# Substitutions in a nanobody against an MmcQ/YjbR family protein

A histidine sits on a helix of the target, between a patch of acidic side chains and a nonpolar surface of alanine and aromatic residues. This is the site addressed here by a nanobody (VHH), and the target is a putative DNA-binding protein of the MmcQ/YjbR family from Bacteroidota. All structures and outcomes below are computed predictions, not laboratory measurements.

Target sequence: MNIEDIREYCLSKKGTTEELPFGPDTLVFKVGGKVYLLVGLNQIDELSFNVKCDPDAALELRADFPGTVTPGYHMNKKHWNTVYCNRELSDQRLQELIDHSYALVFASLPKKVAASI

Starting nanobody: EVQLVESGGGLVQPGGSLRLSCAASGFTFDVFAMAWYRQAPGKGRELVAGIFVTGGTNYADSVKGRFTISRDNAKNTLYLQMNSLRPEDTAVYYCAALTSLYFRRSEVKHWGQGTLVTVSS

Predicted structure:
Amino acid sequence: MNIEDIREYCLSKKGTTEELPFGPDTLVFKVGGKVYLLVGLNQIDELSFNVKCDPDAALELRADFPGTVTPGYHMNKKHWNTVYCNRELSDQRLQELIDHSYALVFASLPKKVAASI
Amino acid sequence: EVQLVESGGGLVQPGGSLRLSCAASGFTFDVFAMAWYRQAPGKGRELVAGIFVTGGTNYADSVKGRFTISRDNAKNTLYLQMNSLRPEDTAVYYCAALTSLYFRRSEVKHWGQGTLVTVSS
């Protein structure tokens, strides 16, 4: 799964915006104004993305895949994982982790905002 | 208001088949992982099968190869095809919506009312 695959998958999700709020090196995907995925554009040889995760599931993923799933870089480590592409996880499983983050963030939106999407 | 409404339960002979449906409304169906749970008399609710938005599935060992979970995001409907039914499959079957990666019962956000499946001669 490369940068274009990540972009295409995120943009296929309802209400997703693609933004560069921290400058040209970090691509950010939001739903309802809230971030659900960040990806750094400087390290494509070691491509990873940051996603929100249920805290208990995050600990299990890190224990099961310690070379692939690590505590979120520059993010709240309880709720965010860094996930390395092209290691232990299939593209389908990577997509499931993206979907999980999207669903958590979507569920946190005010009802009025969620209804508009 | 969120509703999950199961249908398709009933009485069937051992070896028979049933197809359960769950109609969802009042929430964004295609954002959630979905699952079927069942509760036999005197037991707790247990996972039968789960399905992610991507179509990835997880089955309890006791139903693997006999049951097939599926979803239709355009119709906001979850299905369970149950083949080769056994008396031990007798239970109330519940539709569930989750934001979980592991289909833990404690992480269910919405429950249906349940539909009774009875497998008996």
């Amino acid at each position: 799964m490369n940068i274009e695959d990540i972009r295409e998958y995120c943009l296929s999700k309802k209400g997703t915006t693609e933004e560069l709020p921290f400058g040209p090196d970090t691509l950010v995907f939001k739903v309802g104004g809230k971030v659900y995925l960040l990806v750094g554009l400087n390290q494509i040889d070691e491509l990873s993305f940051n996603v929100k995760c249920d805290p208990d599931a995050a600990l299990e993923l890190r224990a099961d895949f310690p070379g692939t799933v690590t505590p979120g870089y520059h993010m709240n480590k309880k709720h965010w994982n860094t996930v390395y592409c092209n290691r232990e996880l299939s593209d389908q499983r990577l997509q499931e982790l993206i979907d999980h983050s999207y669903a958590l963030v979507f569920a946190s939106l005010p009802k009025k905002v969620a209804a508009s999407i | 208001e969120v509703q999950l409404v199961e249908s398709g339960g009933g009485l069937v002979q051992p070896g028979g088949s049933l197809r359960l449906s769950c109609a969802a409304s009042g929430f964004t169906f295609d954002v959630f992982a979905m699952a079927w749970y069942r509760q036999a008399p005197g037991k707790g609710r247990e996972l039968v099968a789960g399905i992610f938005v991507t179509g990835g599935t997880n089955y309890a060992d006791s139903v693997k190869g006999r049951f097939t979970i599926s979803r239709d995001n355009a119709k906001n409907t979850l299905y369970l095809q149950m083949n080769s039914l056994r008396p031990e499959d007798t239970a109330v079957y519940y539709c569930a919506a989750l934001t979980s990666l592991y289909f833990r019962r404690s992480e269910v956000k919405h429950w249906g009312q349940g539909t009774l499946v009875t497998v008996s001669s």

Residues are numbered sequentially along each chain, not by an antibody scheme. In the starting model, the binder's CDR1 loop lies against target Tyr102, Ala103 and Phe106, CDR2 meets target Gln95 and Glu96, and CDR3 reaches from target His100 toward Ala57 and Glu60. Each round alters the template, meaning the best design so far, and every substitution is in the binder.

## Round 1: Leu101

Asparagine in place of Leu101 is expected to give a much weaker binder. This CDR3 leucine rests against target Leu97 and His100, and the variant cannot be placed reliably on the target. Asparagine is similar in size but polar, which suggests that the position needs nonpolar contact.

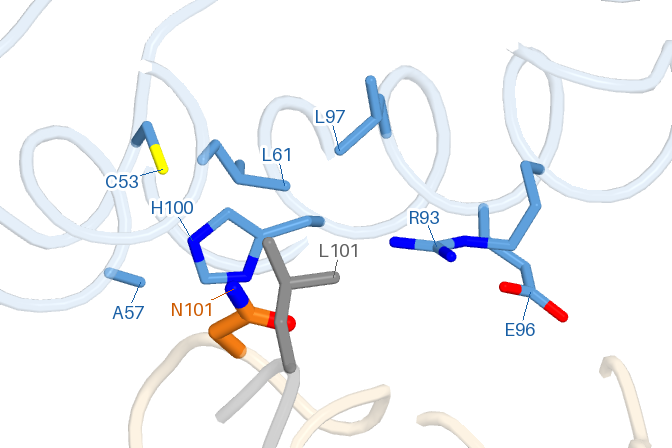
Asparagine (orange) in place of binder Leu101 (gray), with target residues including Leu97 and His100 in blue. These views use one predicted model apiece and draw its polar contacts as dashes; a bond that most other predictions lack is treated as absent in the text.

## Round 2: Tyr102

With leucine in place of Tyr102 in CDR3, the design is expected to be a weaker binder. The tyrosine lies against target Ala57 and Glu60, whereas the variant's position is uncertain. Leucine may cover this helix surface less well than a broad ring.

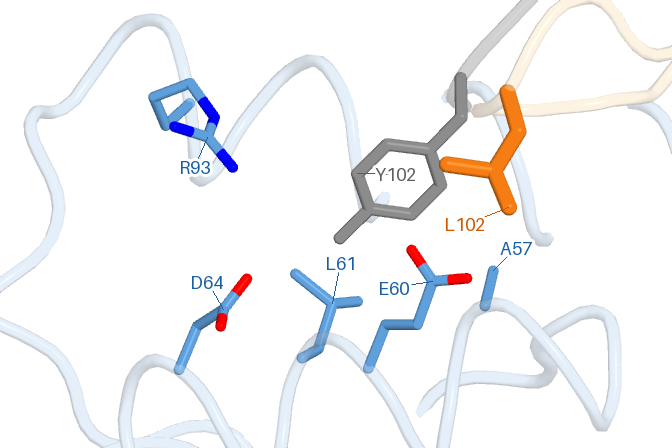
Leucine in place of binder Tyr102, near target Ala57, Glu60 and Leu61.

## Round 3: Arg104

Phenylalanine in place of Arg104 makes for a much weaker predicted binder. The CDR3 arginine forms a salt bridge with target Glu60, and no dependable arrangement emerges for the variant. A neutral ring cannot supply that charge pairing, a likely cause of the loss.

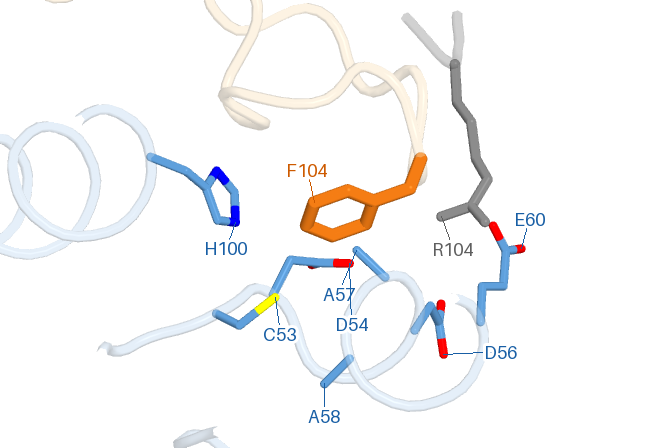
Phenylalanine in place of binder Arg104, overlaid on the template's pose near target Asp54 and Glu60.

## Round 4: Tyr102

Threonine in place of Tyr102 is expected to yield a much weaker binder. The tyrosine's contacts with target Ala57 and Glu60 give way to a poorly defined complex. Threonine is smaller than leucine and fares worse, consistent with a need for reach and surface area.

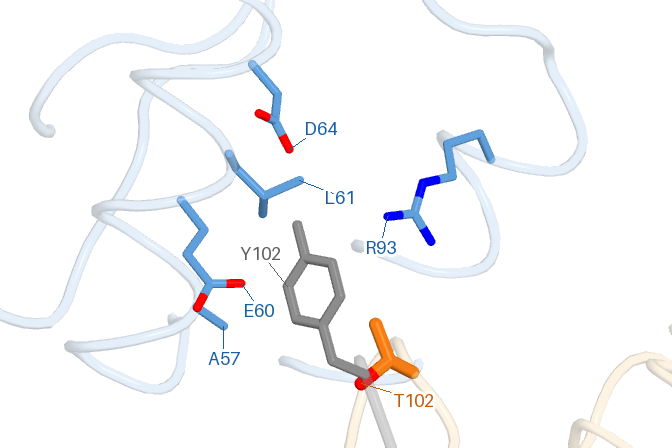
Threonine in place of binder Tyr102, near target Ala57 and Glu60.

## Round 5: Thr54 and Tyr102

Histidine in place of Thr54, together with lysine in place of Tyr102, is expected to produce a weaker binder. In the template, CDR2 Thr54 touches target Gln95 and hydrogen bonds to Glu96, while binder Tyr102 covers target Ala57 and Glu60. Lysine might seem suited to that acidic neighbor, but the variant has no trustworthy placement, and the two effects cannot be separated.

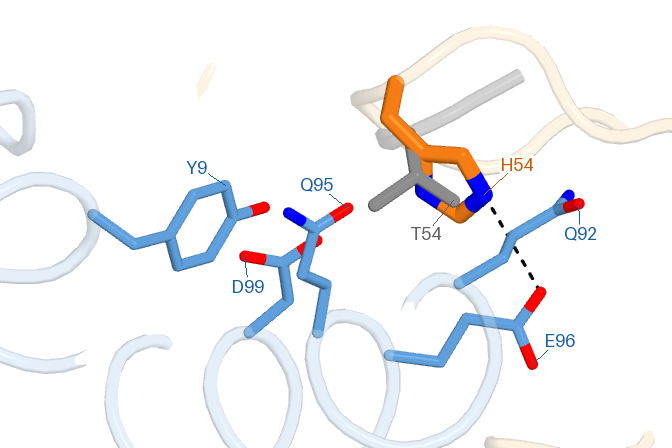
Histidine in place of binder Thr54, near target Gln95 and Glu96.

## Round 6: Phe52 and Leu101

A design with asparagine in place of both Phe52 and Leu101 is expected to be a much weaker binder. Phe52 in CDR2 leans on target Glu96, and Leu101 on target Leu97 and His100; with both replaced, the complex is ill defined. Asparagine at 101 is already very costly alone, so this says little about position 52. The starting design remains the template.

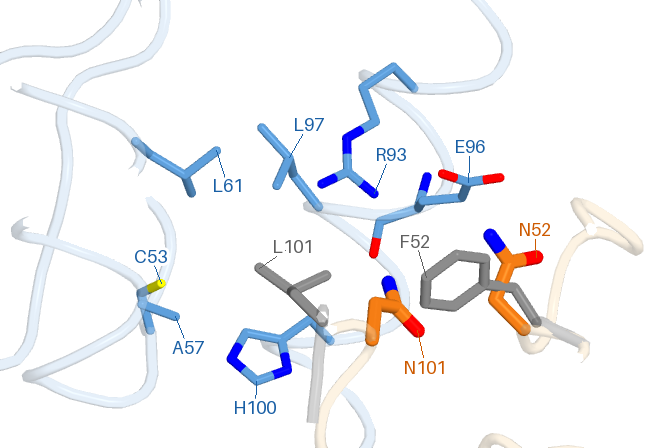
Asparagines in place of binder Phe52 and Leu101, overlaid on the template's pose near target Glu96, Leu97 and His100.

## Round 7: Thr28

Serine in place of Thr28 is expected to give a stronger binder. This CDR1 residue keeps its contact with target Phe106 and gains a hydrogen bond to target Lys14. Removing the methyl group may let the hydroxyl turn more freely toward the lysine. Ser28 joins the template.

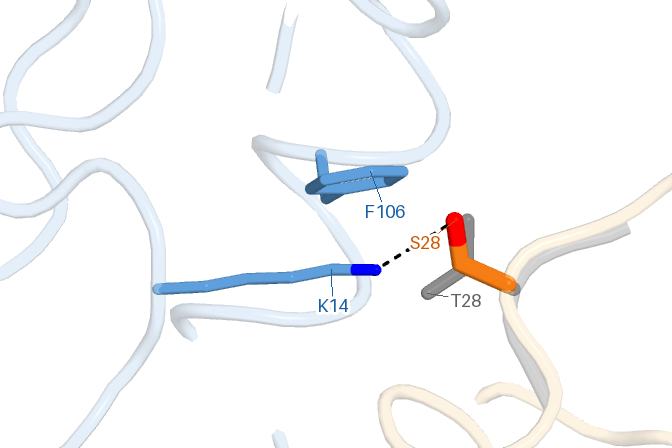
Serine in place of binder Thr28, with target Lys14 and Phe106.

## Round 8: Val31 and Gly56

With glutamine in place of Val31 and valine in place of Gly56, a much weaker binder is expected. Val31 in CDR1 nestles against target Tyr102, Ala103 and Phe106, while Gly56 in CDR2 only grazes target Gln92 and Glu96. The variant cannot be positioned with confidence. A polar amide on the nonpolar patch, added bulk at the glycine, or both could be responsible.

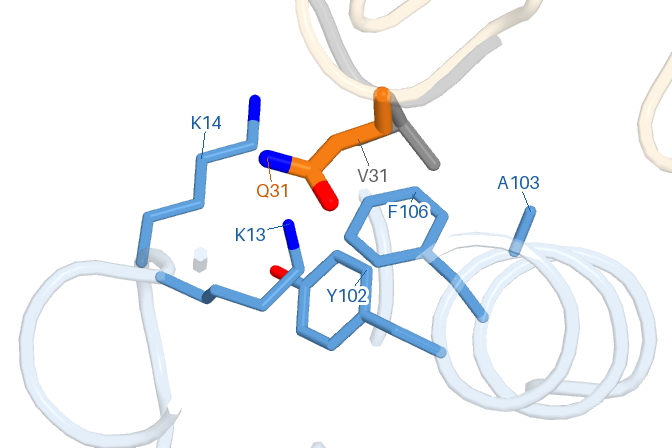
Glutamine in place of binder Val31, overlaid on the template's pose near target Tyr102, Ala103 and Phe106.

## Round 9: Asp30

Serine in place of Asp30 is expected to make a weaker binder. The CDR1 aspartate forms a salt bridge with target Lys14, whereas serine makes no lasting contact. Binder Ser28 also loses its hydrogen bond to that lysine, so the aspartate may help hold it in position.

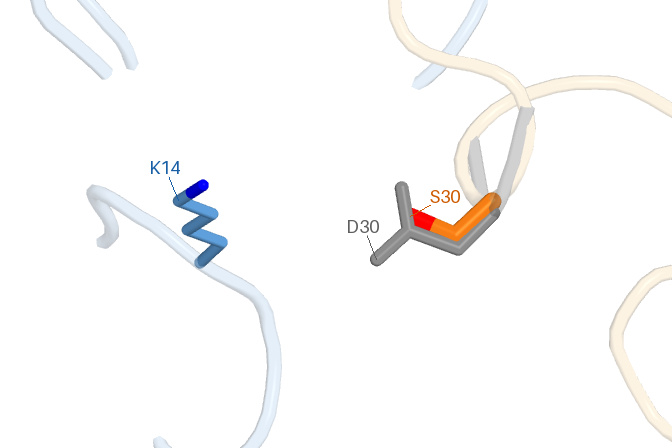
Serine in place of binder Asp30, with target Lys14.

## Round 10: Glu107

With glutamine in place of Glu107, the design is expected to be a stronger binder. The CDR3 glutamate sits close to another negative charge, target Asp54, whereas glutamine hydrogen bonds to it. The amide keeps nearly the same shape and probably turns a repulsion into an attraction. Gln107 is carried forward.

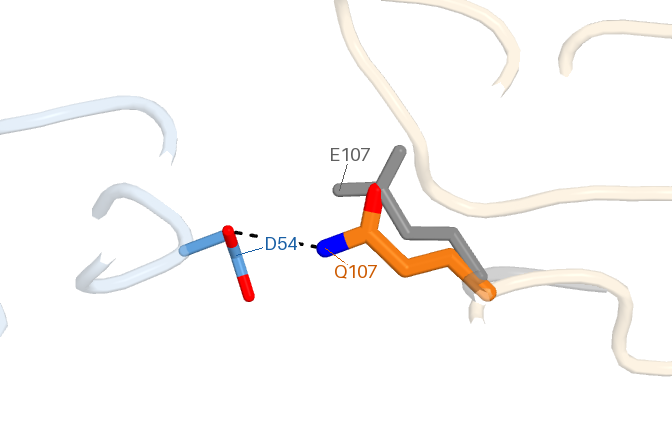
Glutamine in place of binder Glu107, with target Asp54.

## Round 11: Tyr102

Leucine in place of Tyr102, now on the template carrying Ser28 and Gln107, is again expected to give a weaker binder. This time the contacts are discernible: leucine still meets target Ala57 but no longer Glu60. That supports the inference that the ring's reach matters.

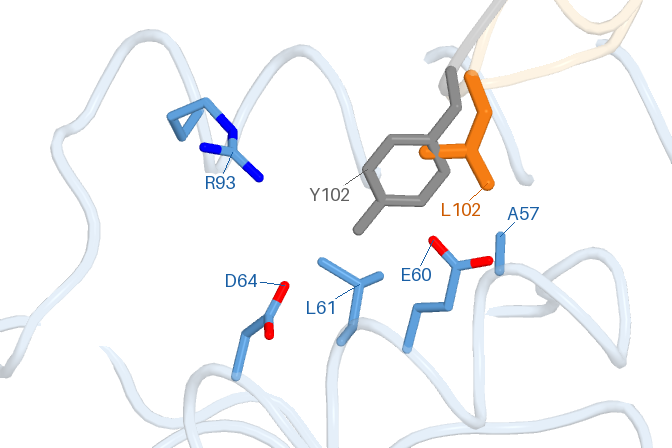
Leucine in place of binder Tyr102, with target Ala57, Glu60 and Leu61.

## Round 12: Ser100

Leucine in place of Ser100 leads to a much weaker predicted binder. This CDR3 serine only brushes target His100, and the variant finds no reliable fit. A light contact need not mean spare room: leucine may crowd the target helix or distort the loop.

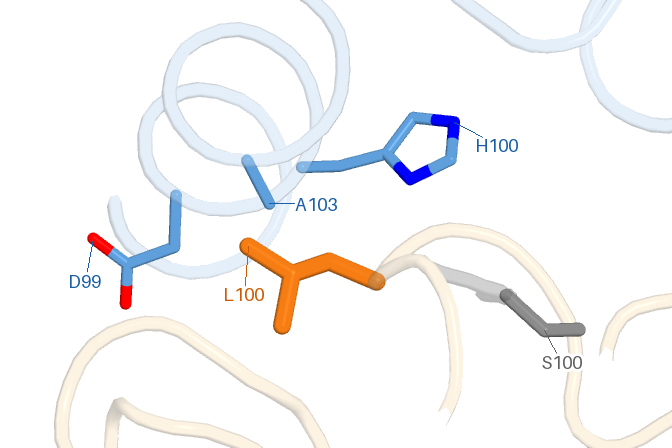
Leucine in place of binder Ser100, overlaid on the template's pose near target Asp99, His100 and Ala103.

## Round 13: Thr54 and Arg104

Glutamate in place of Thr54 and lysine in place of Arg104 are together expected to give a much weaker binder. Lysine preserves the salt bridge with target Glu60. Glutamate loses the threonine's hydrogen bond to target Glu96 and merely skims target Tyr9 and Asp99. An acid placed among acids is a plausible cause, although neither substitution is tested alone.

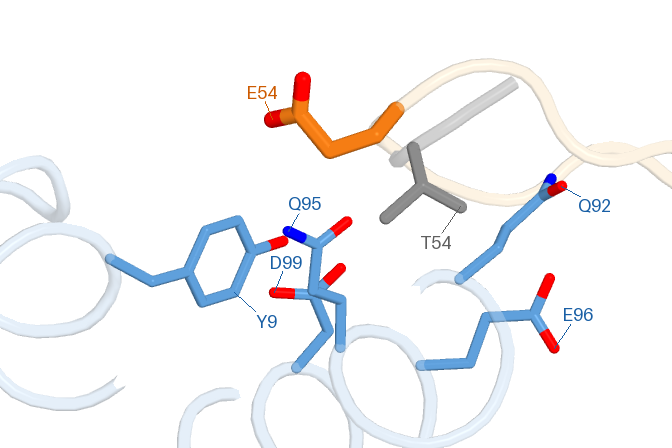
Glutamate in place of binder Thr54, near target Tyr9, Glu96 and Asp99.

## Round 14: Arg105 and Lys109

With glutamate in place of Arg105 and methionine in place of Lys109, a stronger binder is expected. Neither original CDR3 residue touches the target consistently, nor does Glu105, and Met109 just reaches target Ala107. Elsewhere, binder Phe32 gains contact with target Ala103. The loops may settle differently, but the direct contacts explain little, and neither substitution can be credited alone. Both enter the template.

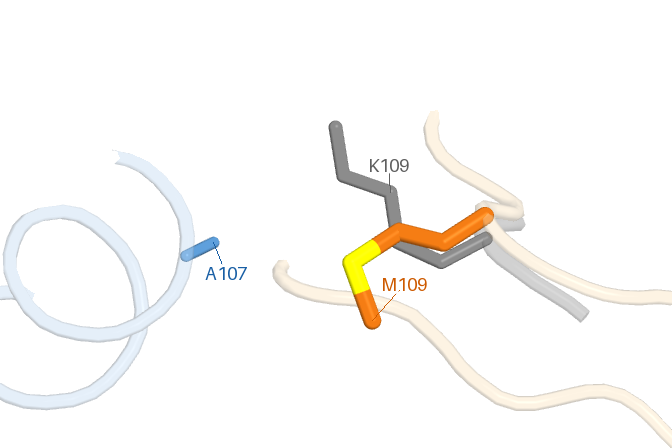
Methionine in place of binder Lys109, with target Ala107.

## Round 15: Phe52

Glutamate in place of Phe52 is expected to yield a weaker binder. The ring lies against target Glu96, whereas glutamate hardly meets it. Lost contact area and repulsion between the carboxylates are both likely contributors.

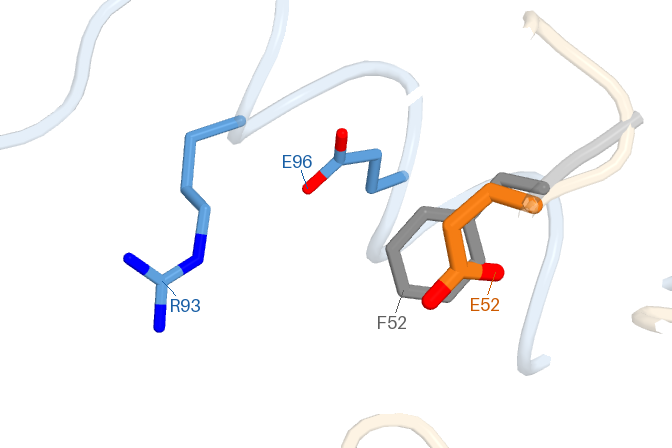
Glutamate in place of binder Phe52, with target Arg93 and Glu96.

## Round 16: Phe52 and Tyr102

The design with arginine in place of Phe52 and phenylalanine in place of Tyr102 is expected to be a weaker binder. Arginine maintains contact with target Glu96, though no salt bridge appears. Phenylalanine retains target Ala57 and Glu60 and adds Leu61. These contacts do not explain the decline, which could reflect losing the ring at 52, the hydroxyl at 102, or both.

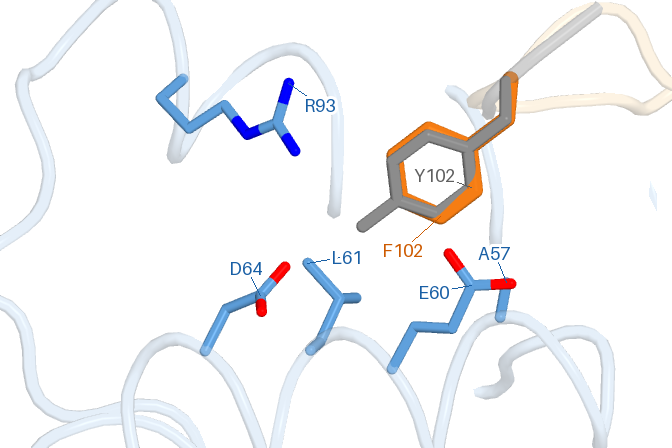
Phenylalanine in place of binder Tyr102, near target Ala57, Glu60 and Leu61.

## The final design and what the target favors

The best design is the template from round 14, carrying Ser28, Glu105, Gln107 and Met109. It is expected to be a much stronger binder than the starting nanobody, and its interface is modelled with confidence.

Final sequence: EVQLVESGGGLVQPGGSLRLSCAASGFSFDVFAMAWYRQAPGKGRELVAGIFVTGGTNYADSVKGRFTISRDNAKNTLYLQMNSLRPEDTAVYYCAALTSLYFRESQVMHWGQGTLVTVSS

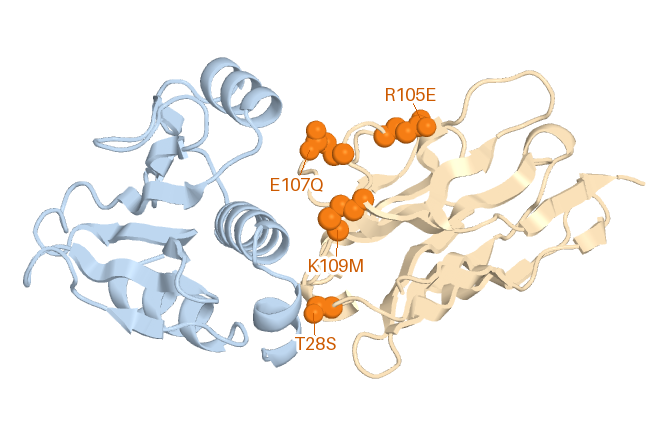
The final complex, with the target pale blue, the binder pale orange and side chains that differ from the start as orange spheres.

In CDR1, the predictions favor nonpolar side chains on the surface around target Ala103, as supplied by Val31 and Phe32, and an acid at position 30 to pair with target Lys14. Serine is preferred to threonine at 28, beside target Phe106, although its hydrogen bond to the lysine is not evident in the final model. In CDR2, they favor keeping phenylalanine at 52 against target Glu96.

In CDR3, Thr99, which is never varied, rests on target Ala103 and Leu104. The predictions favor a small residue at 100, leucine at 101 against target Leu97 and His100, and tyrosine at 102 across target Ala57 and Glu60. They also favor a positive charge at 104 for target Glu60 and a neutral amide at 107 for target Asp54.

The modelled results argue against acids facing target Asp54 or Glu96, bulk at binder position 100, a polar residue at 101, a smaller side chain at 102, and removal of either salt bridge.